# Substitutions in a minibinder against a beta-lactamase hydrolase-like protein

The starting design is a 68-residue minibinder that lays one strand along a loop of its target, a beta-lactamase hydrolase-like protein from Alphaproteobacteria. Every structure and outcome here is a computational prediction, with no laboratory measurement behind it.

Target: MTDFRTLDPDFYVAAQIDHDDLVAARDNGVRLVICNRPDGEDEGQPDAQTVAEWAKDLGLSFMHLPISGGRFGPETVAAMQKTLDEDVKKGEAVLAYCRSGTRSATLWALASVASGRQSTDQVIALAQTAGYDLKPLSQILHGLGSGNNSKN

Starting design: SKLKMYQVPIPAGVTDEKEIEKLVKEAKKKEEKLKTDEERAEYFRKLAEKLEKKHGKKPRTFLVQEDD

Backbone model:
């Protein structure tokens, strides 16, 4: 049984999940599952479509938002910002996963700071409590939070 | 620390994933050799400015993390 790590109320991260993990997630109020893994990273890894079918059968929404080679493109960060603004804000709990949870936690932190929902210090502290050390990202996160966002 | 993140400017017109991967690898190699986060931020700013002048548009910024 994979550990669900709470980053924020209604936002959880985990390492690779299986079907029993999805049942547990549903029973704990998760409504949306996000896969941050590209297919084929590890031998025996369920494809994102397999997890999507499990989620559908359990009445859960599913999003495949892969992060390859550790590359966080601006569109990927924006998609997570939208999730935080639409699903989490409404109290609809989200579970995001990758191999270890680290990419999912990183994406959550980037999106949270870029949107102005939380400060760099807040996301580092929340991630630390969940078991993820994001302190090395402090300077990049700080740059995002100080209005270095020029999307408009 | 093991969990480093780099900023990589990608020209606005580059959308091919293999080309993005190549450009990211090239920039990451240069940034890894720098001693401080301040030097890496300065390298990023100079490269982004050079690409903007060359292509006439602000580059897209990719954030690149070491793999888990």
């Amino acid at each position: 049984m994979t550990d669900f790590r709470t980053l924020d109320p209604d936002f959880y991260v985990a390492a690779q999940i299986d079907h029993d993990d999805l049942v547990a997630a549903r029973d704990n109020g998760v409504r949306l599952v996000i896969c941050n893994r590209p297919d084929g990273e590890d031998e025996g890894q369920p494809d994102a479509q397999t997890v999507a079918e499990w989620a559908k059968d359990l009445g859960l929404s599913f999003m495949h938002l892969p992060i390859s080679g550790g590359r966080f493109g601006p569109e990927t960060v924006a998609a997570m910002q939208k999730t935080l603004d639409e699903d989490v804000k409404k109290g609809e709990a989200v579970l995001a996963y990758c191999r270890s949870g680290t990419r999912s936690a990183t994406l959550w932190a980037l999106a949270s700071v870029a949107s102005g929902r939380q400060s760099t210090d807040q996301v580092i502290a929340l991630a630390q409590t969940a078991g993820y050390d994001l302190k090395p990202l402090s300077q990049i996160l700080h740059g995002l939070g100080s209005g270095n966002n020029s999307k408009n | 620390s093991k969990l480093k993140m780099y900023q990589v400017p990608i020209p606005a017109g580059v959308t091919d994933e293999k080309e993005i991967e190549k450009l990211v690898k090239e920039a990451k190699k240069k940034e890894e050799k720098l001693k401080t986060d301040e030097e890496r931020a300065e390298y990023f700013r100079k490269l982004a400015e050079k690409l903007e002048k060359k292509h006439g548009k602000k580059p897209r910024t990719f954030l690149v993390q070491e793999d888990d």

The binder's second strand makes backbone hydrogen bonds from L63 to target F72 and from Q65 to target G70. Its first strand sets M5 against a hydrophobic target patch of F72, L110, L137 and I140, while its first helix meets target R71. Throughout, residues numbered 70 or higher are the target's, and the rest are the binder's.

## R60H+F62T

R60 rests on P74 and forms a salt bridge with E75, while F62 covers G73 and P74. R60H+F62T is expected to weaken the complex greatly. No reliable pose emerges. Losing both the charge pair and the large ring may be responsible.

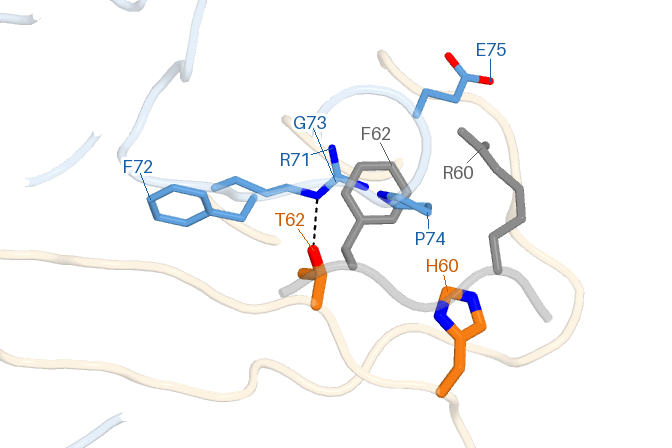
R60H+F62T near target G73, P74 and E75, with old side chains gray, new ones orange and target residues blue. Here and below, any dashes link polar atoms that lie close in one sampled model; the text follows the consensus of the predictions, so the two can differ.

## Y6F+Q65N

Y6 has no steady target contact, while Q65 touches F72 and hydrogen-bonds to T106. With Y6F+Q65N, the binder's predicted grip stays about the same. The shorter N65 keeps only the backbone bond to G70, suggesting that glutamine's side-chain contacts contribute little.

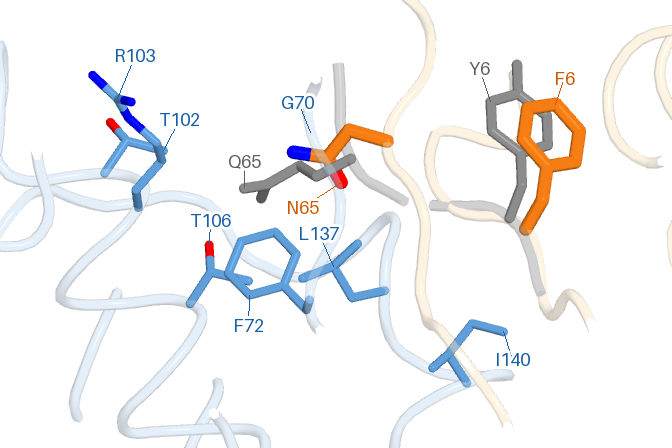
Y6F+Q65N with target G70, F72 and T106.

## D68E

The terminal D68 pairs with R99 and R103 and hydrogen-bonds to S100. Against the best design so far, D68E is predicted to leave binding essentially unchanged. E68 keeps S100 and R103, so the lost R99 salt bridge seems dispensable.

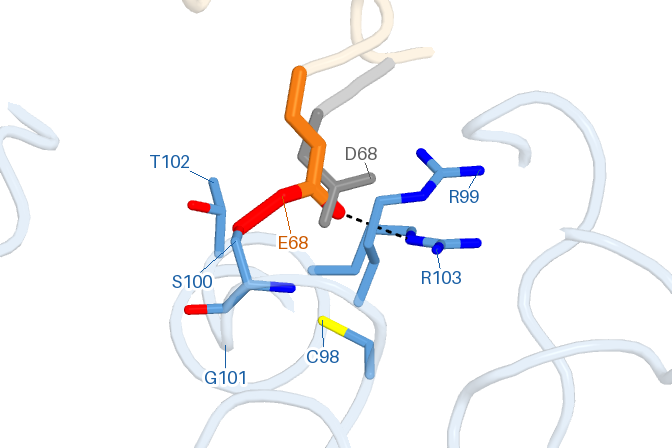
D68E beside target R99, S100 and R103.

## V64I+Q65V

V64 leans on R71, and Q65 reaches F72 and T106. The V64I+Q65V mutant is predicted to bind less avidly than the best design so far. I64 retains R71, while V65 touches F72 and L137 but misses T106. M5 also loses F72 and L110, so poorer hydrophobic packing may explain the decline.

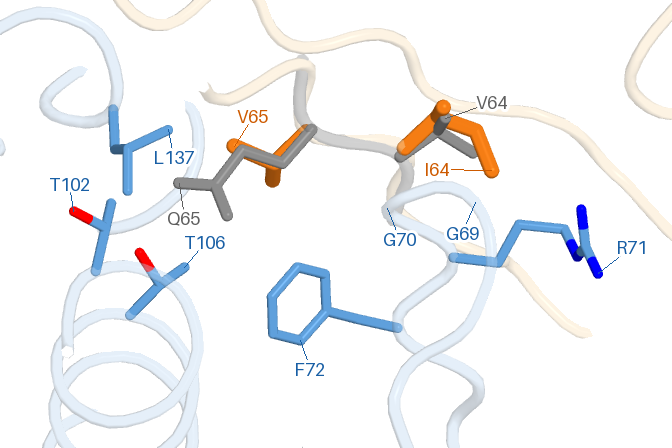
V64I+Q65V with target R71, F72, T106 and L137.

## R60N+Q65Y

R60 holds P74 and E75, and Q65 meets F72 and T106 farther along the strand. R60N+Q65Y is expected to weaken the complex severely. The binder cannot be placed with confidence. Asparagine cannot form the salt bridge and tyrosine may be too bulky, but their effects are not separable.

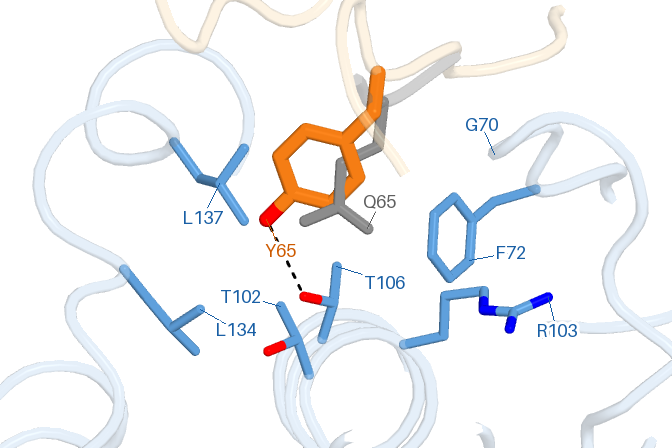
Q65Y among target F72, R103 and T106.

## S1L+R60K

S1 makes no lasting contact, whereas R60 engages P74 and E75. S1L+R60K loosens the binder's predicted grip. L1 stays free and K60 keeps both of arginine's partners, so the contacts do not explain the loss.

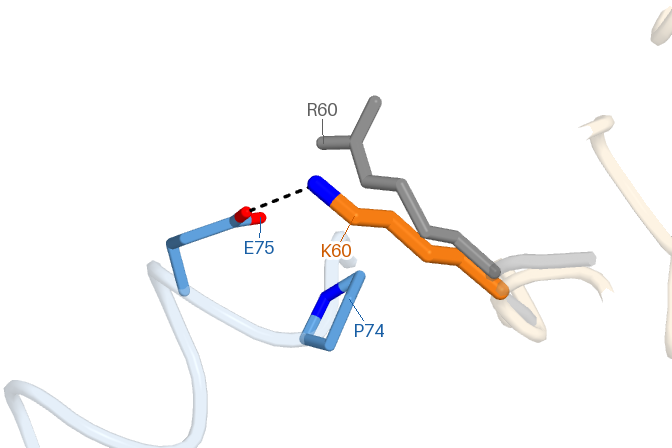
R60K beside target P74 and E75.

## L3M+L63Y

L3, in the opening loop, touches P136, and L63 lies against L110 and I140. Against the best design so far, L3M+L63Y is predicted to make a better binder, and it is carried forward. M3 adds T102 and Y63 adds L144, although Q65 loses T106. Wider coverage of the target's helices may help, but neither substitution is tested alone.

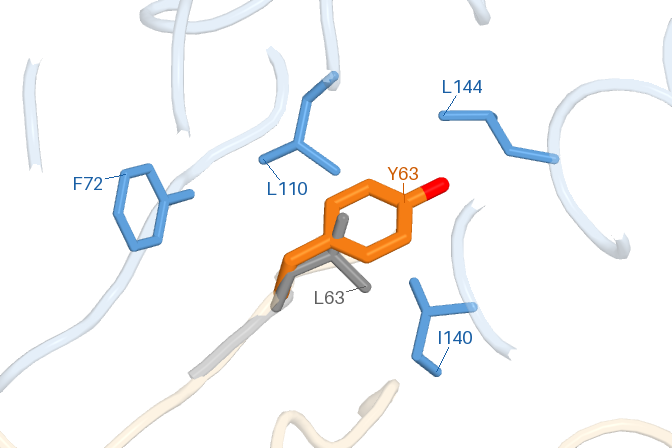
L63Y with target F72, L110, I140 and L144.

## E21S+F62Y

E21, in the first helix, rests on R71, and F62 covers G73 and P74. The E21S+F62Y mutant is expected to bind about as well as the best design so far. S21 only grazes R71, while Y62 keeps both contacts, suggesting that either ring can cover this part of the loop.

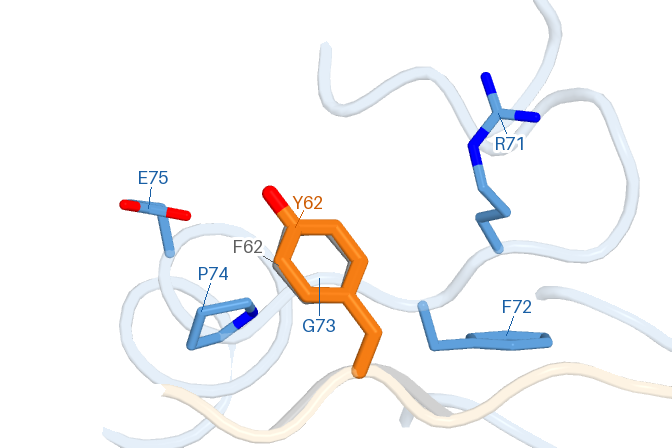
F62Y beside target G73 and P74.

## M3Q

M3 touches T102 and P136. M3Q is expected to leave the complex about as stable. Q3 keeps only P136, so the T102 contact probably matters little.

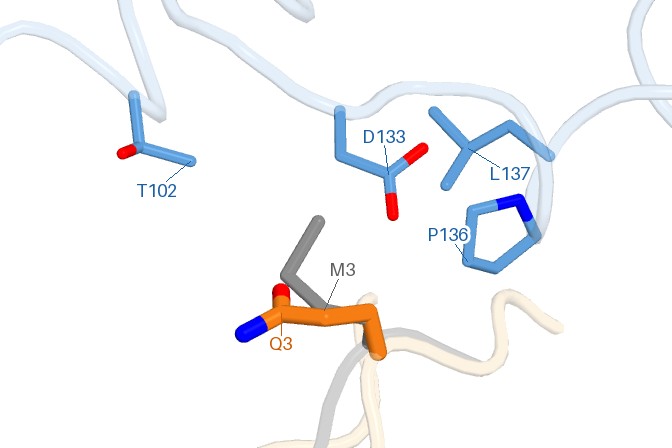
M3Q with target T102 and P136.

## Q7L

Q7, on the first strand, lies against I140. After Q7L, the modelled grip is much as it was. L7 touches the same residue, and extra hydrophobicity here apparently adds little.

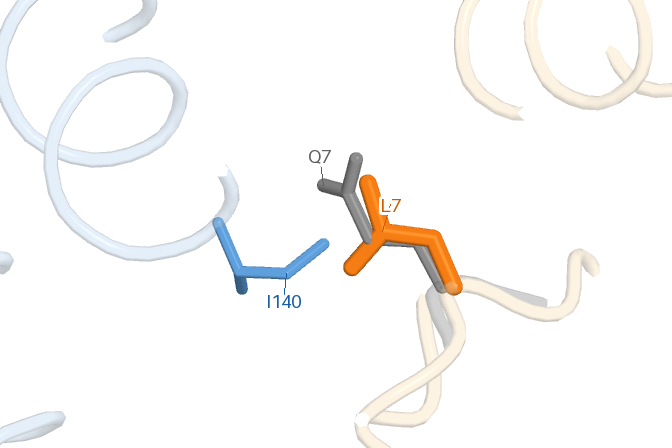
Q7L beside target I140.

## Q65I

Apart from its backbone bond, Q65 now touches only F72. Against the best design so far, Q65I is predicted to make a far better binder, and it is carried forward. I65 keeps the G70 bond and fits against F72, R103 and T106. Nearby, M5 gains T106 and M3 gains L137. Isoleucine is beta-branched, which suits a strand, and it probably fills this space more snugly than flexible, polar glutamine.

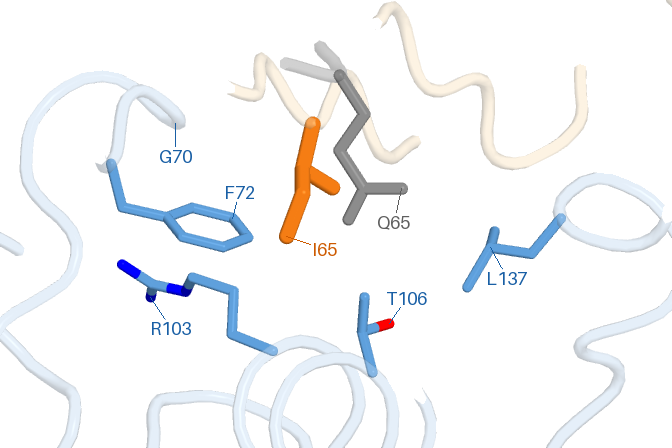
Q65I among target G70, F72, R103 and T106.

## Y63L+I65V

Y63 now lies against F72, V77 and L110, and I65 against F72, R103 and T106. The Y63L+I65V mutant is predicted to bind far less avidly than the best design so far. L63 trades V77 for I140, V65 loses R103 and T106, and M5 loses F72 and T106. The smaller side chains probably underfill the interface.

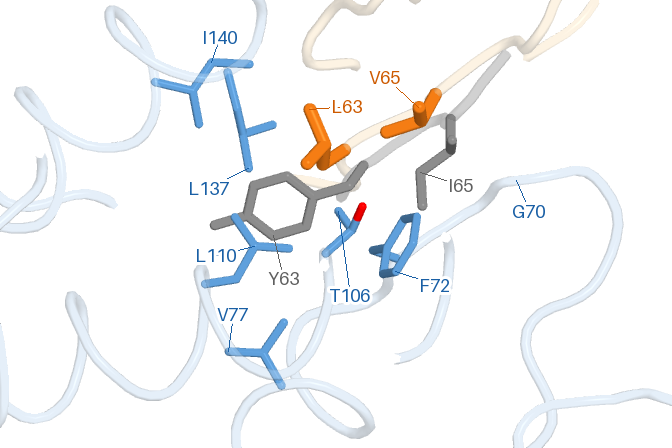
Y63L+I65V with target F72, V77, T106 and L110.

## E17R+V24Q

In the first helix, E17 forms a salt bridge with R71, and V24 leans on the same arginine. E17R+V24Q is expected to strengthen the complex, and it is carried forward. R17 has no steady contact, while Q24 keeps R71 and hydrogen-bonds to the backbone of F72. That bond may outweigh the lost salt bridge and the approach of K25 to the like-charged R71, though neither substitution is isolated.

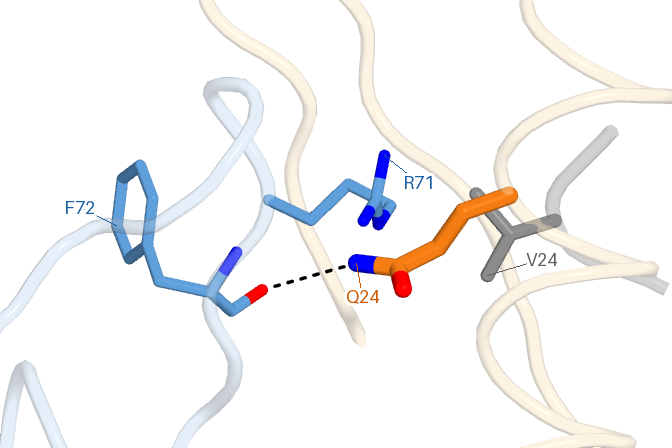
V24Q beside target R71 and F72.

## E38K+I65L

E38, in the second helix, grazes Q139, while I65 now sits against G70, R103 and T106. E38K+I65L greatly loosens the predicted grip. K38 makes no lasting contact, the L65 side chain meets only F72, and Q24 loses its hydrogen bond. Leucine branches farther from the backbone than isoleucine and may fit poorly, although the charge reversal could also contribute.

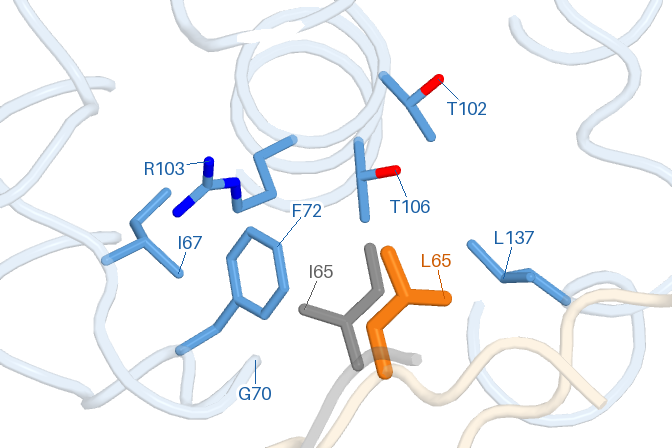
I65L with target G70, F72, R103 and T106.

## E21D+A41K

E21 rests on R71, and A41, in the second helix, just brushes Q139. Against the best design so far, E21D+A41K is predicted to make a far poorer binder. There is no dependable pose to explain why. Aspartate's low helix propensity or lysine's bulk might disturb the binder's fold.

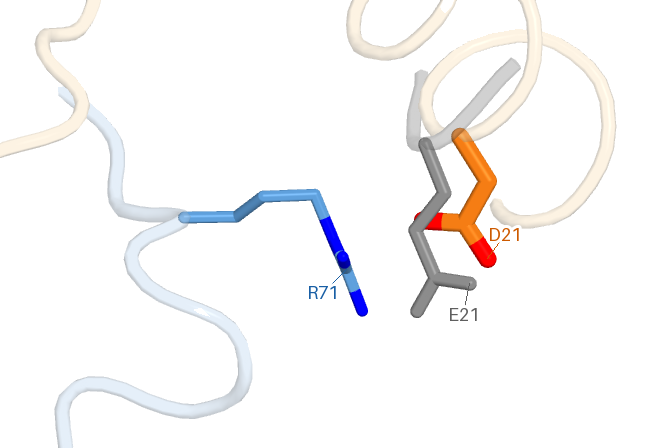
E21D near target R71, with the mutant laid onto the earlier design's pose.

## R60K+E66H

R60 engages P74 and E75, while E66 has no steady target partner. The R60K+E66H mutant is expected to bind far less avidly than the best design so far. K60 loses the salt bridge and hardly reaches P74. K28 and E31 now meet R71 in place of E21 and Q24. Both mutants carrying K60 fare worse, hinting that positive charge alone cannot replace arginine.

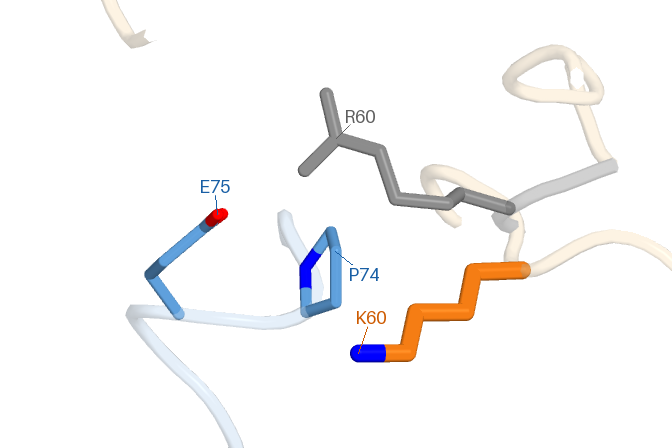
R60K with target P74 and E75.

## F62M+Y63K

F62 covers G73 and P74, and Y63 touches F72 and V77. F62M+Y63K is expected to weaken the complex sharply. The binder shifts, with M62 lying along R71 to G73 and K63 against L110, I140 and L144. M5 loses much of its packing. Removing both rings and placing a charge on a hydrophobic surface is probably costly.

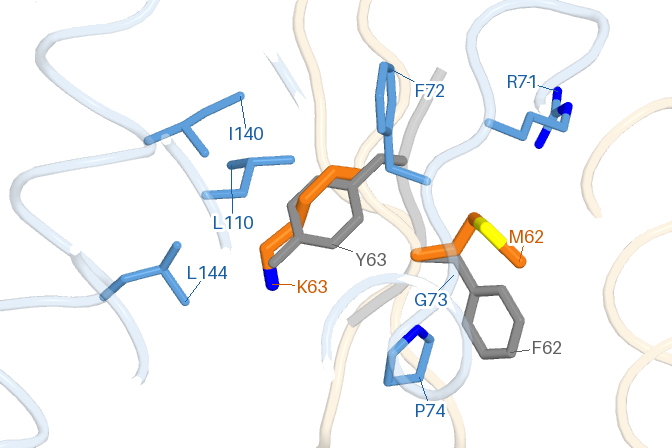
F62M+Y63K with target F72, G73, L110, I140 and L144.

## M5I+R60Y

M5 spans F72, T106, L110, L137 and I140, while R60 holds P74 and E75. With M5I+R60Y, the computed grip becomes far looser. I5 gains P136 but loses F72, T106 and L110. Y60 replaces the E75 salt bridge with a hydrogen bond, and Q24 loses its contacts. Both methionine's reach and arginine's charge are plausibly missed.

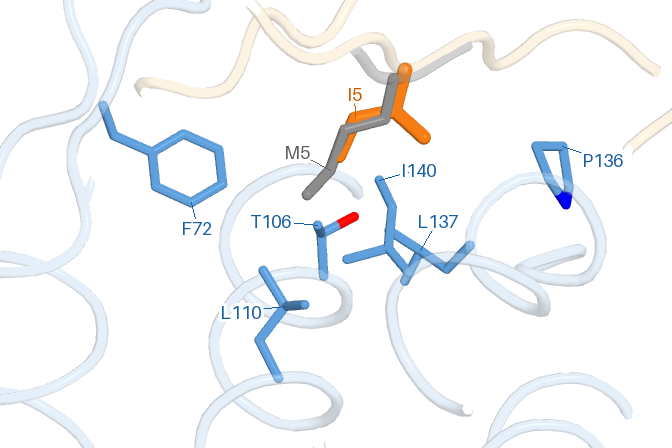
M5I among target F72, T106, L110, L137 and I140.

## The final design and what the target wants

The best design overall carries L3M+E17R+V24Q+L63Y+Q65I. It has a confidently modelled interface and is predicted to bind far better than the starting design.

Final design: SKMKMYQVPIPAGVTDRKEIEKLQKEAKKKEEKLKTDEERAEYFRKLAEKLEKKHGKKPRTFYVIEDD

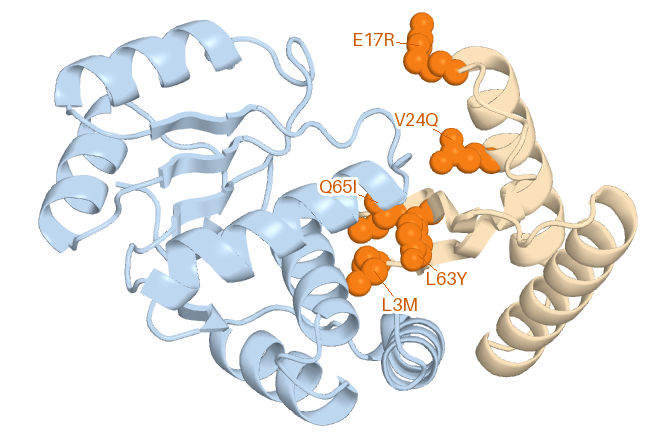
The final complex, with the target pale blue, the binder pale orange and the side chains that differ from the start as orange spheres.

The predictions favor a strand that pairs with the backbone of target G70 and F72, supported by closely fitting side chains. The clearest preference is isoleucine at binder position 65, against target R103 and T106. Evidence from paired substitutions also favors tyrosine at 63 near F72 and V77, an aromatic ring at 62 over G73 and P74, arginine at 60 for E75, and methionine at 5 across the hydrophobic patch. Glutamine at 24 appears useful for reaching the F72 backbone. Positions 3, 7 and 68 tolerate the alternatives tried.

The predictions argue against replacing R60, shortening M5, putting a charge at 63, or using valine, leucine or tyrosine at 65, and against E21D+A41K in the helices. Each of these warnings comes from double mutants, so the cost of any one substitution remains uncertain.